Engineer: The target is a HigA family addiction module antitoxin from Bacteroidota, possibly just one domain: MKQLKLNLWIIIKEETMAKRDVFPDHPGIILKEEFLDQLNIKPGTLAAAIGVSRDRISEIVKGKREITPDTALRLAAFFDMSPDFWMNLQNHYDLVMAERKFSVKVVRAIKLRSRSIIRPQVEQRA

The starting design is an antibody Fv: VH: QVQLQESGAELMKPGASVKLSCKTSGYNILYAYMEWLKQRPGHGLEWVGEIQLLLRSIKYNEKFKGRATFTADTSSNMAYMQLSSLTTEDSAIYYCARRPPALPYLFGYWGQGTSVTVSS VL: DIVMTQSPSSLSVSAGEKVTLSCKSSQSLFYSFYNINLLAWYQQKPGQAPKLLIYGASTRASGVPDRFTGSGSGTDFTLTISSVQAEDLAVYYCQNNLTEPPTFGAGTKLELK

Backbone model:
């Protein structure tokens, strides 16, 4: 169970996601639709309240800018929630988008080299 | 459009376990809270608990702790609730519901409900 | 747990009448961080799942007709239906969504004469 987290990237690469009809939304779309619109908050009002430029929030909600850890901490404070929500949302989006354009040939080549290089050592003794 | 479809009615005996399913569409189950609720005639609605996969958070109402188990499968957009050690008091309609992340415990979308009947 | 008390338990009215449903909580539902009362109202028609009507005590959910009005604060809340229509026959539940566990009232059943 614990080792599964170390291999999460490989498990996601099983590509069941590539057969789904639903793309992951950009985190900024979630911010707009599930937070700002639902709570009737304009992007400019949010930007002022959390002390960032209007352009930063505007670009995020348009899906043009990532949510950085700095922004995640500010959003978490404003919405009284864990910053992990924003960071995990952004991380998942980034990984999915990267996998969609990542070469299967490169993955295959890396796996072959790994098999030829890794030689686990069994503890010798006792 | 967000939709939640639940599994069909269950006829169970006391002491058995039941596993209910909730198939979602129109959103990715990873991003939302999946809620489970129980409705008995005369006892209204009760919250059973919730699971949030992105945060790896599972919470149970103390009344169901130890008997309810929530799981989910993101590859199929399926959520599950298993309820063990069934008694006749577990006879109810069970709902899955989607909670939006901005407000706590607000149930904006509901499945159609699964009837569970426990009789000896 | 916060206890939610609804009254009346049932109500029989004629179409076009104004009805007022009461919901009281054992503790304040005011969430000072959002400056909002975390109280929701649901409508459940026979054979259907509950449907969200009102959240934040007074905000109508999308697609909910203007005849539904939520009001109140703290521990005392009201759902008003300004002109009851046939499709409004349902059980109405109020819900505390401030605390864990979230809790529901026993419901008010609305019937037409």
């Amino acid at each position: 169970m614990k080792q599964l987290k170390l291999n999460l990237w490989i498990i996601i690469k099983e590509e069941t996601m590539a057969k789904r009809d639903v793309f992951p939304d950009h985190p900024g779309i979630i911010l707009k639709e599930e937070f700002l619109d639902q709570l009737n908050i304009k992007p400019g009002t949010l930007a002022a309240a959390i002390g960032v430029s209007r352009d930063r929030i505007s670009e995020i909600v348009k899906g043009k800018r990532e949510i950085t850890p700095d922004t995640a901490l500010r959003l978490a404070a404003f919405f009284d929630m864990s910053p992990d929500f924003w960071m995990n949302l952004q991380n998942h989006y980034d990984l999915v988008m990267a996998e969609r354009k990542f070469s299967v040939k490169v993955v295959r080549a890396i796996k072959l080299r790994s098999r030829s290089i890794i030689r686990p050592q069994v503890e010798q003794r006792a | 459009q967000v939709q939640l479809q639940e599994s069909g009615a269950e006829l169970m005996k006391p002491g058995a376990s039941v596993k209910l399913s909730c198939k979602t569409s129109g959103y990715n189950i990873l991003y939302a809270y999946m809620e489970w609720l129980k409705q008995r005639p005369g006892h209204g609605l009760e919250w059973v608990g919730e699971i949030q996969l992105l945060l790896r958070s599972i919470k149970y109402n103390e009344k169901f702790k130890g008997r309810a188990t929530f799981t989910a499968d993101t590859s199929s957009n399926m959520a599950y609730m298993q309820l063990s050690s069934l008694t006749t008091e577990d006879s109810a309609i069970y709902y899955c519901a989607r909670r939006p992340p901005a407000l706590p415990y607000l149930f904006g979308y509901w499945g159609q409900g699964t009837s569970v009947t426990v009789s000896s | 747990d916060i206890v939610m008390t609804q009254s009346p338990s049932s109500l029989s009215v004629s179409a076009g009448e104004k009805v007022t449903l009461s919901c009281k909580s054992s503790q304040s539902l005011f969430y000072s961080f959002y400056n909002i009362n975390l109280l929701a109202w649901y409508q459940q028609k026979p054979g259907q799942a509950p449907k969200l009507l009102i959240y934040g005590a007074s905000t109508r959910a999308s697609g909910v007709p203007d005849r539904f009005t939520g009001s109140g604060s703290g521990t005392d809340f009201t759902l008003t239906i300004s002109s009851v229509q046939a499709e409004d026959l349902a059980v109405y539940y109020c819900q505390n969504n401030l605390t864990e566990p979230p809790t529901f009232g026993a419901g008010t059943k609305l019937e037409l004469k």

How does it sit?

Analyst: Every structure and effect here is a prediction, unconfirmed by experiment. Numbering runs sequentially along each chain, with H: marking the heavy chain, L: the light chain, and no prefix the target.

In CDR-H3, H:Arg98 forms a salt bridge with Glu34, while H:Pro100 through H:Leu103 lie across Glu34, Phe35, Gln38, Leu39 and Phe85. CDR-H1 reaches Pro24, Leu89 and His92, and CDR-H2 covers Asp84, Phe85, Asn88 and Leu89. CDR-L1 meets Phe78, Phe79 and Asp80.

Engineer: What happens with H:R98Y and H:P101D?

Analyst: Predicted affinity is far lower, and the parent sequence stays. No reliable pose emerges. The edits remove the salt bridge to Glu34 and put a carboxylate where H:Pro101 rests against Glu34, Phe35 and Phe85. Either could plausibly hurt.

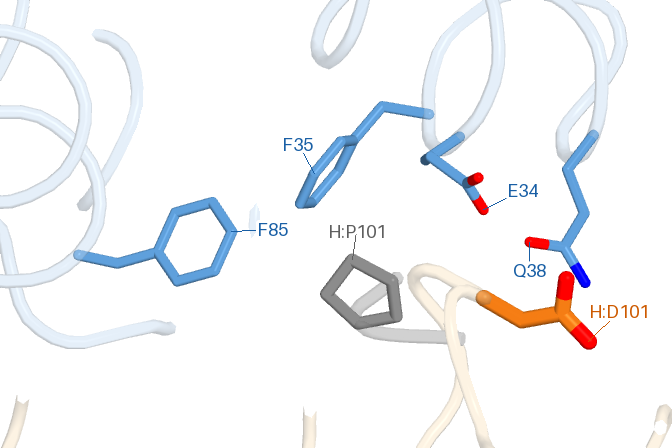
H:P101D is overlaid on the parent pose near Glu34, Phe35, Gln38 and Phe85, with the old side chain gray, the new one orange and target residues blue. Here and below, any dashes link polar atoms that lie close in one sampled model; the text follows the consensus of the predictions, so the two can differ.

Engineer: And H:P101H with L:F33H?

Analyst: Predicted affinity is about the same, so neither is kept. H:His101 retains the proline's partners. In CDR-L1, L:His33 trades packing on Phe78 and Phe79 for hydrogen bonds to the Ala77 and Phe78 backbone, still touching Asp80. Elsewhere, H:Asn28 gains Asp21 and H:Leu55 loses Asp84. The edits may each be neutral, or may cancel.

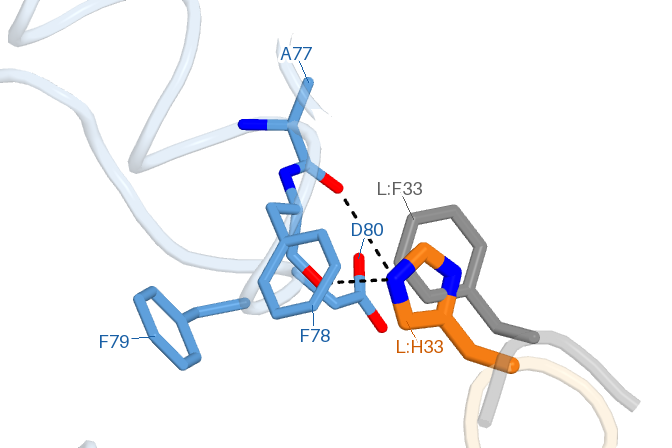
L:F33H is shown with Ala77, Phe78, Phe79 and Asp80.

Engineer: What about H:P101E and H:L106I?

Analyst: They give much lower predicted affinity and are dropped. The complex has no dependable pose. H:Leu106 only grazes Gln38 in the parent sequence, so I suspect the glutamate, another acid placed beside Glu34 and two phenylalanines, though it isn't tested alone.

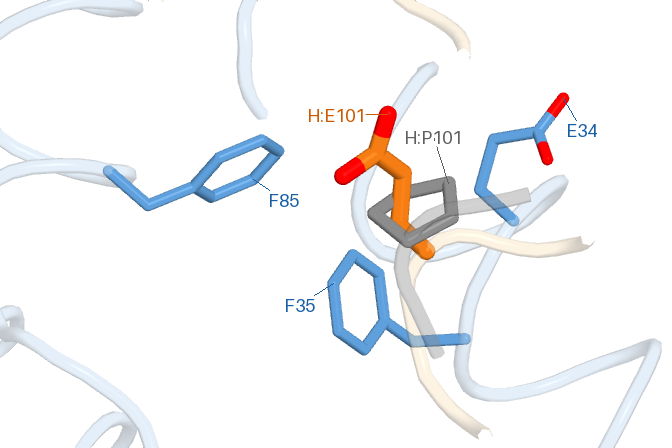
H:P101E appears beside Glu34, Phe35 and Phe85.

Engineer: How do H:A102K and L:Y34G fare?

Analyst: Predicted affinity ends up far lower, leaving the parent sequence in place. The pose is too uncertain to read. H:Ala102 normally nestles against Phe35 and Leu39, probably a poor home for a long, charged lysine. Glycine also removes the L:Tyr34 side chain, which packs against Phe79 and hydrogen-bonds to its backbone.

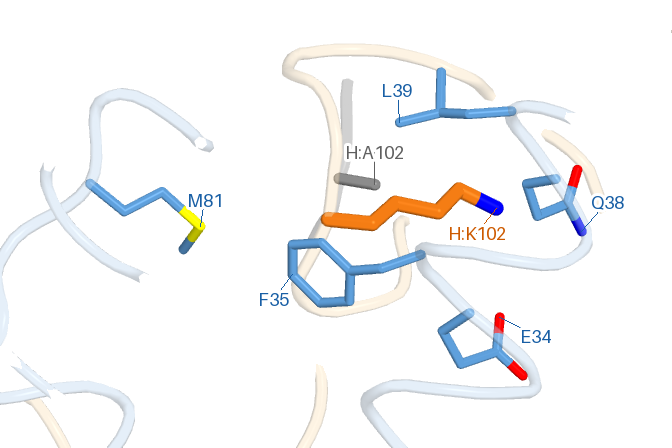
H:A102K is drawn among Glu34, Phe35, Gln38, Leu39 and Met81.

Engineer: What does H:L30Y do?

Analyst: Predicted affinity is higher, and this design becomes the parent sequence. Both leucine and tyrosine at this CDR-H1 position pack against His92. A flat aromatic ring may fit the histidine better, but that is an inference, since the partner is unchanged.

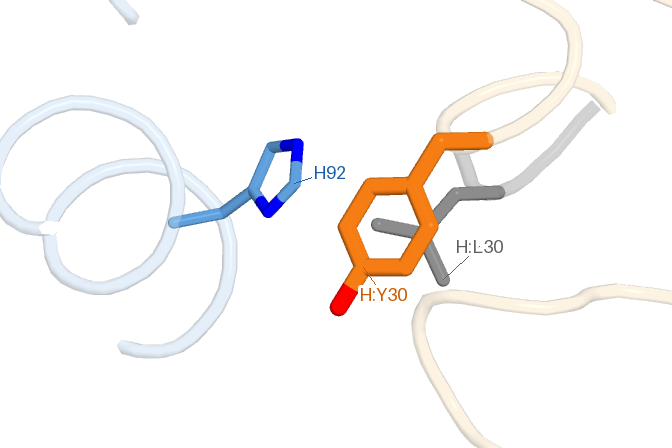
H:L30Y is shown with His92.

Engineer: And H:P101Y?

Analyst: It has lower predicted affinity, so proline stays. Tyrosine still touches Glu34, Phe35 and Phe85. H:Tyr27 gains a hydrogen bond to Glu34 and H:Asn28 one to the Phe23 backbone, while H:Leu55 loses Asp84. Those contacts don't clearly explain the drop, though the larger ring may crowd the site.

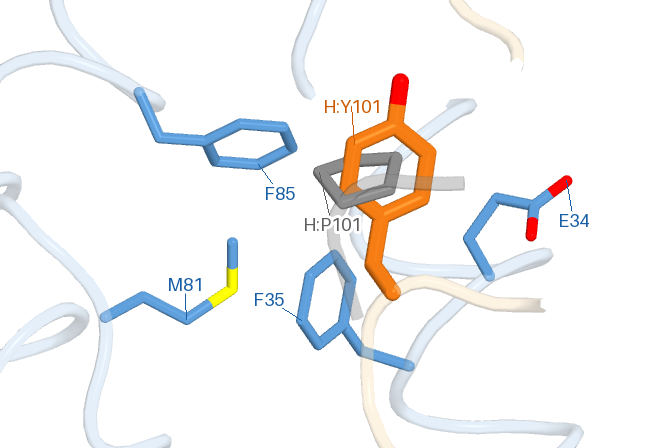
H:P101Y sits among Glu34, Phe35, Met81 and Phe85.

Engineer: What about H:P101W?

Analyst: Predicted affinity is far lower, and the edit is discarded. Tryptophan keeps the same partners, and its backbone and that of H:Ala102 hydrogen-bond to Glu34. But the pose moves, and H:Leu54 loses Phe85 and Asn88, including its backbone hydrogen bond. The histidine, tyrosine and tryptophan designs together suggest that increasing bulk here pushes CDR-H2 away.

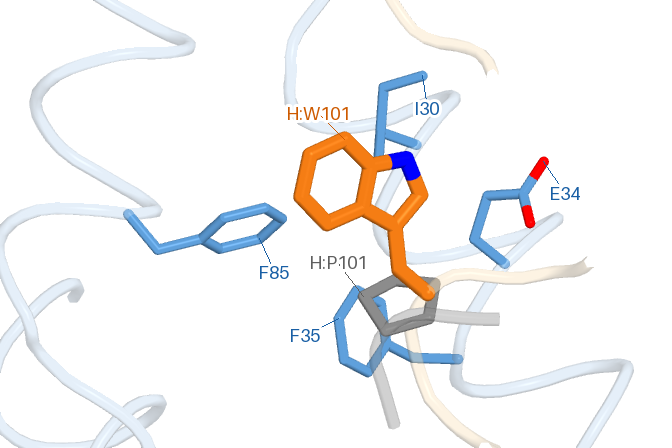
H:P101W is drawn with Ile30, Glu34, Phe35 and Phe85.

Engineer: How about H:Y27V with H:Y30H?

Analyst: Predicted affinity is essentially unchanged, and the parent sequence stands. H:Tyr27 packs against Ile30 and Glu34, with a backbone hydrogen bond to Asp21, whereas valine merely brushes Arg20 and Asp21. H:His30 keeps a ring against His92. The contacts of H:Tyr27 may matter little, unless the histidine compensates.

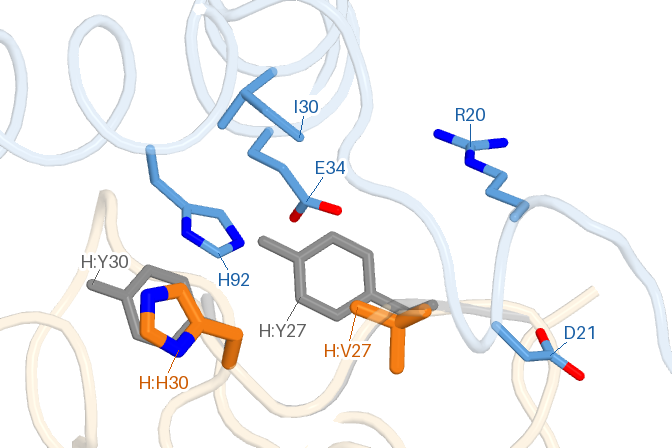
H:Y27V and H:Y30H appear with Arg20, Asp21, Ile30, Glu34 and His92.

Engineer: And H:P100H with L:Y34L?

Analyst: The pair yields far lower predicted affinity and isn't kept. No trustworthy pose is found. In the current parent sequence, H:Pro100 only skims Glu34, while L:Tyr34 packs against Leu39 and Phe79 and bonds to the Phe79 backbone. Losing that ring may be costly, or histidine may disturb CDR-H3.

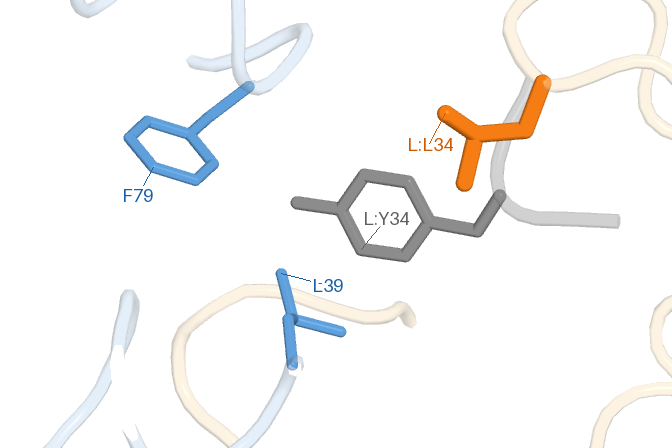
L:Y34L is shown beside Leu39 and Phe79.

Engineer: What comes of H:Y27K and H:P100I?

Analyst: Higher predicted affinity makes this the new parent sequence. H:Lys27 gives up the tyrosine's contacts with Asp21 and Ile30 but forms a salt bridge with Glu34. H:Ile100 packs against Gln38, which the proline no longer reaches.

The pose shifts too. H:Asn28 gains Val22 and a hydrogen bond to the Phe23 backbone, H:Tyr30 takes over the Asp25 backbone bond from H:Tyr31, H:Tyr31 leaves Pro24, and H:Gly26 releases Asp21. Charge pairing and added packing are both plausible contributors.

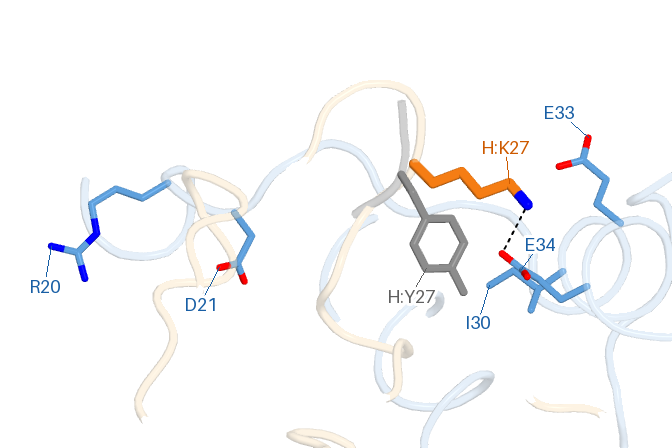
H:Y27K is drawn with Arg20, Asp21, Ile30, Glu33 and Glu34.

Engineer: What about H:Y33D and H:P101A?

Analyst: Predicted affinity is much lower, so both are dropped. H:Tyr33 lightly touches Met81 and Phe85, while aspartate makes no lasting contact. H:Ala101 keeps Phe35 but loses Glu34. As the pose moves, H:Lys27 stops packing on Glu34, and the bonds to the Phe23 and Asp25 backbone disappear. The tyrosine, the proline or both may help position the loops.

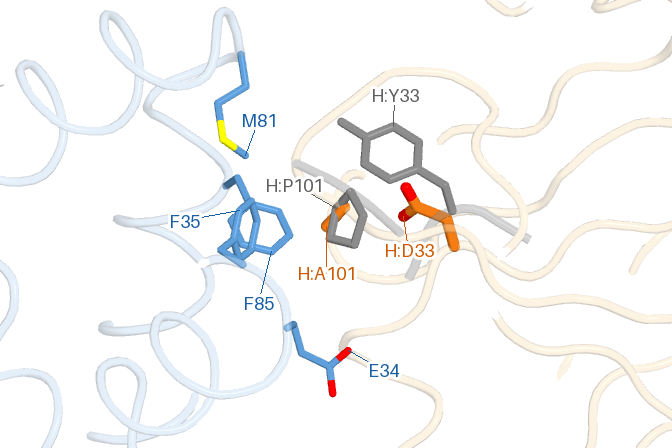
H:P101A and H:Y33D appear with Glu34, Phe35, Met81 and Phe85.

Engineer: And H:K27Y with H:Y30L?

Analyst: Restoring these starting residues gives lower predicted affinity, so the parent sequence holds. H:Tyr27 hardly reaches Arg20 and Asp21, and the lysine's salt bridge is gone. H:Leu30 keeps His92 but loses Pro24 and the Asp25 backbone bond. H:Tyr31 also leaves Glu34, and new bonds to Arg20, Asp21 and Asp25 evidently don't compensate. This supports the lysine and tyrosine as a pair.

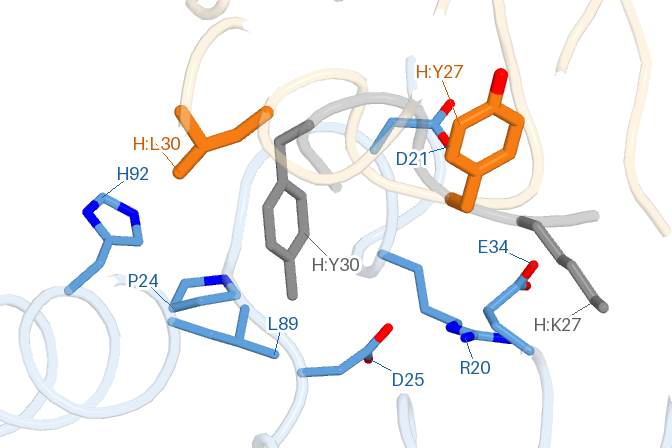
H:Y30L and H:K27Y are shown with Arg20, Asp21, Pro24, Asp25, Glu34, Leu89 and His92.

Engineer: How do H:Y30Q and H:L54S compare?

Analyst: Their predicted affinity is lower, and neither carries forward. H:Gln30 touches His92 but loses Pro24 and Asp25. H:Ser54 preserves the backbone hydrogen bond to Asn88 but not the leucine's packing against Phe85, Asn88 and Leu89. Smaller, polar side chains probably cover this largely hydrophobic surface less well.

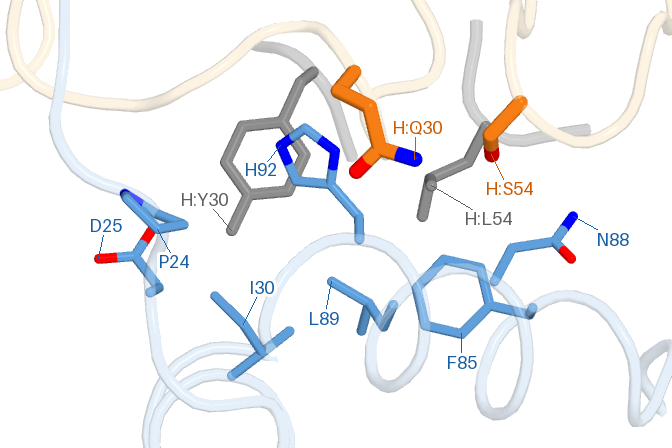
H:Y30Q and H:L54S are drawn with Pro24, Asp25, Ile30, Phe85, Asn88, Leu89 and His92.

Engineer: What about L:F33H with L:Y34F?

Analyst: Predicted affinity comes out higher, and both edits are kept. L:Phe33 touches only Asp80 in this parent sequence, and histidine adds hydrogen bonds to the Ala77 and Phe78 backbone. L:Phe34 still packs against Phe79 but lacks the hydroxyl that bonds to the Phe78 and Phe79 backbone. Histidine may take over the job of satisfying backbone groups at this helix end, though neither edit is isolated.

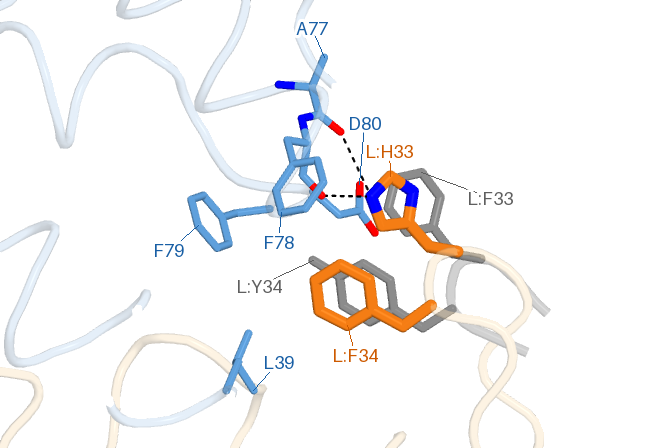
L:F33H and L:Y34F appear with Leu39, Ala77, Phe78, Phe79 and Asp80.

Engineer: Which design is best overall?

Analyst: That one, carrying H:Y27K, H:L30Y, H:P100I, L:F33H and L:Y34F. Its predicted affinity is far higher than the starting design's, and its interface is confidently modelled.

Its sequence is: VH: QVQLQESGAELMKPGASVKLSCKTSGKNIYYAYMEWLKQRPGHGLEWVGEIQLLLRSIKYNEKFKGRATFTADTSSNMAYMQLSSLTTEDSAIYYCARRIPALPYLFGYWGQGTSVTVSS VL: DIVMTQSPSSLSVSAGEKVTLSCKSSQSLFYSHFNINLLAWYQQKPGQAPKLLIYGASTRASGVPDRFTGSGSGTDFTLTISSVQAEDLAVYYCQNNLTEPPTFGAGTKLELK

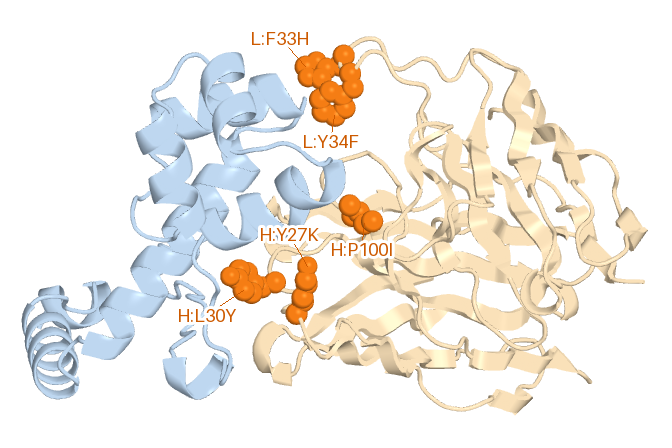
The whole final complex shows the target in pale blue, the binder in pale orange and side chains differing from the start as orange spheres.

Engineer: So what does this target want from a binder?

Analyst: The predictions favor positive charge around Glu34, supplied by H:Lys27 and H:Arg98, alongside a hydrogen bond from H:Tyr31. They favor compact, nonpolar residues over Phe35 and Leu39, namely H:Pro101, H:Ala102 and H:Leu103, with H:Ile100 against Gln38. His92 seems to suit an aromatic ring such as H:Tyr30, and the Phe85 patch suits H:Leu54 and H:Leu55. On the light chain, the favored arrangement pairs a hydrogen-bond donor, L:His33, at the Ala77 and Phe78 backbone with a ring, L:Phe34, against Phe79.

The predictions argue against tyrosine and especially tryptophan in place of H:Pro101. With less certainty, because those edits come in pairs, they also disfavor acids or alanine there, lysine in place of H:Ala102, serine in place of H:Leu54, and losing the ring at light-chain position 34.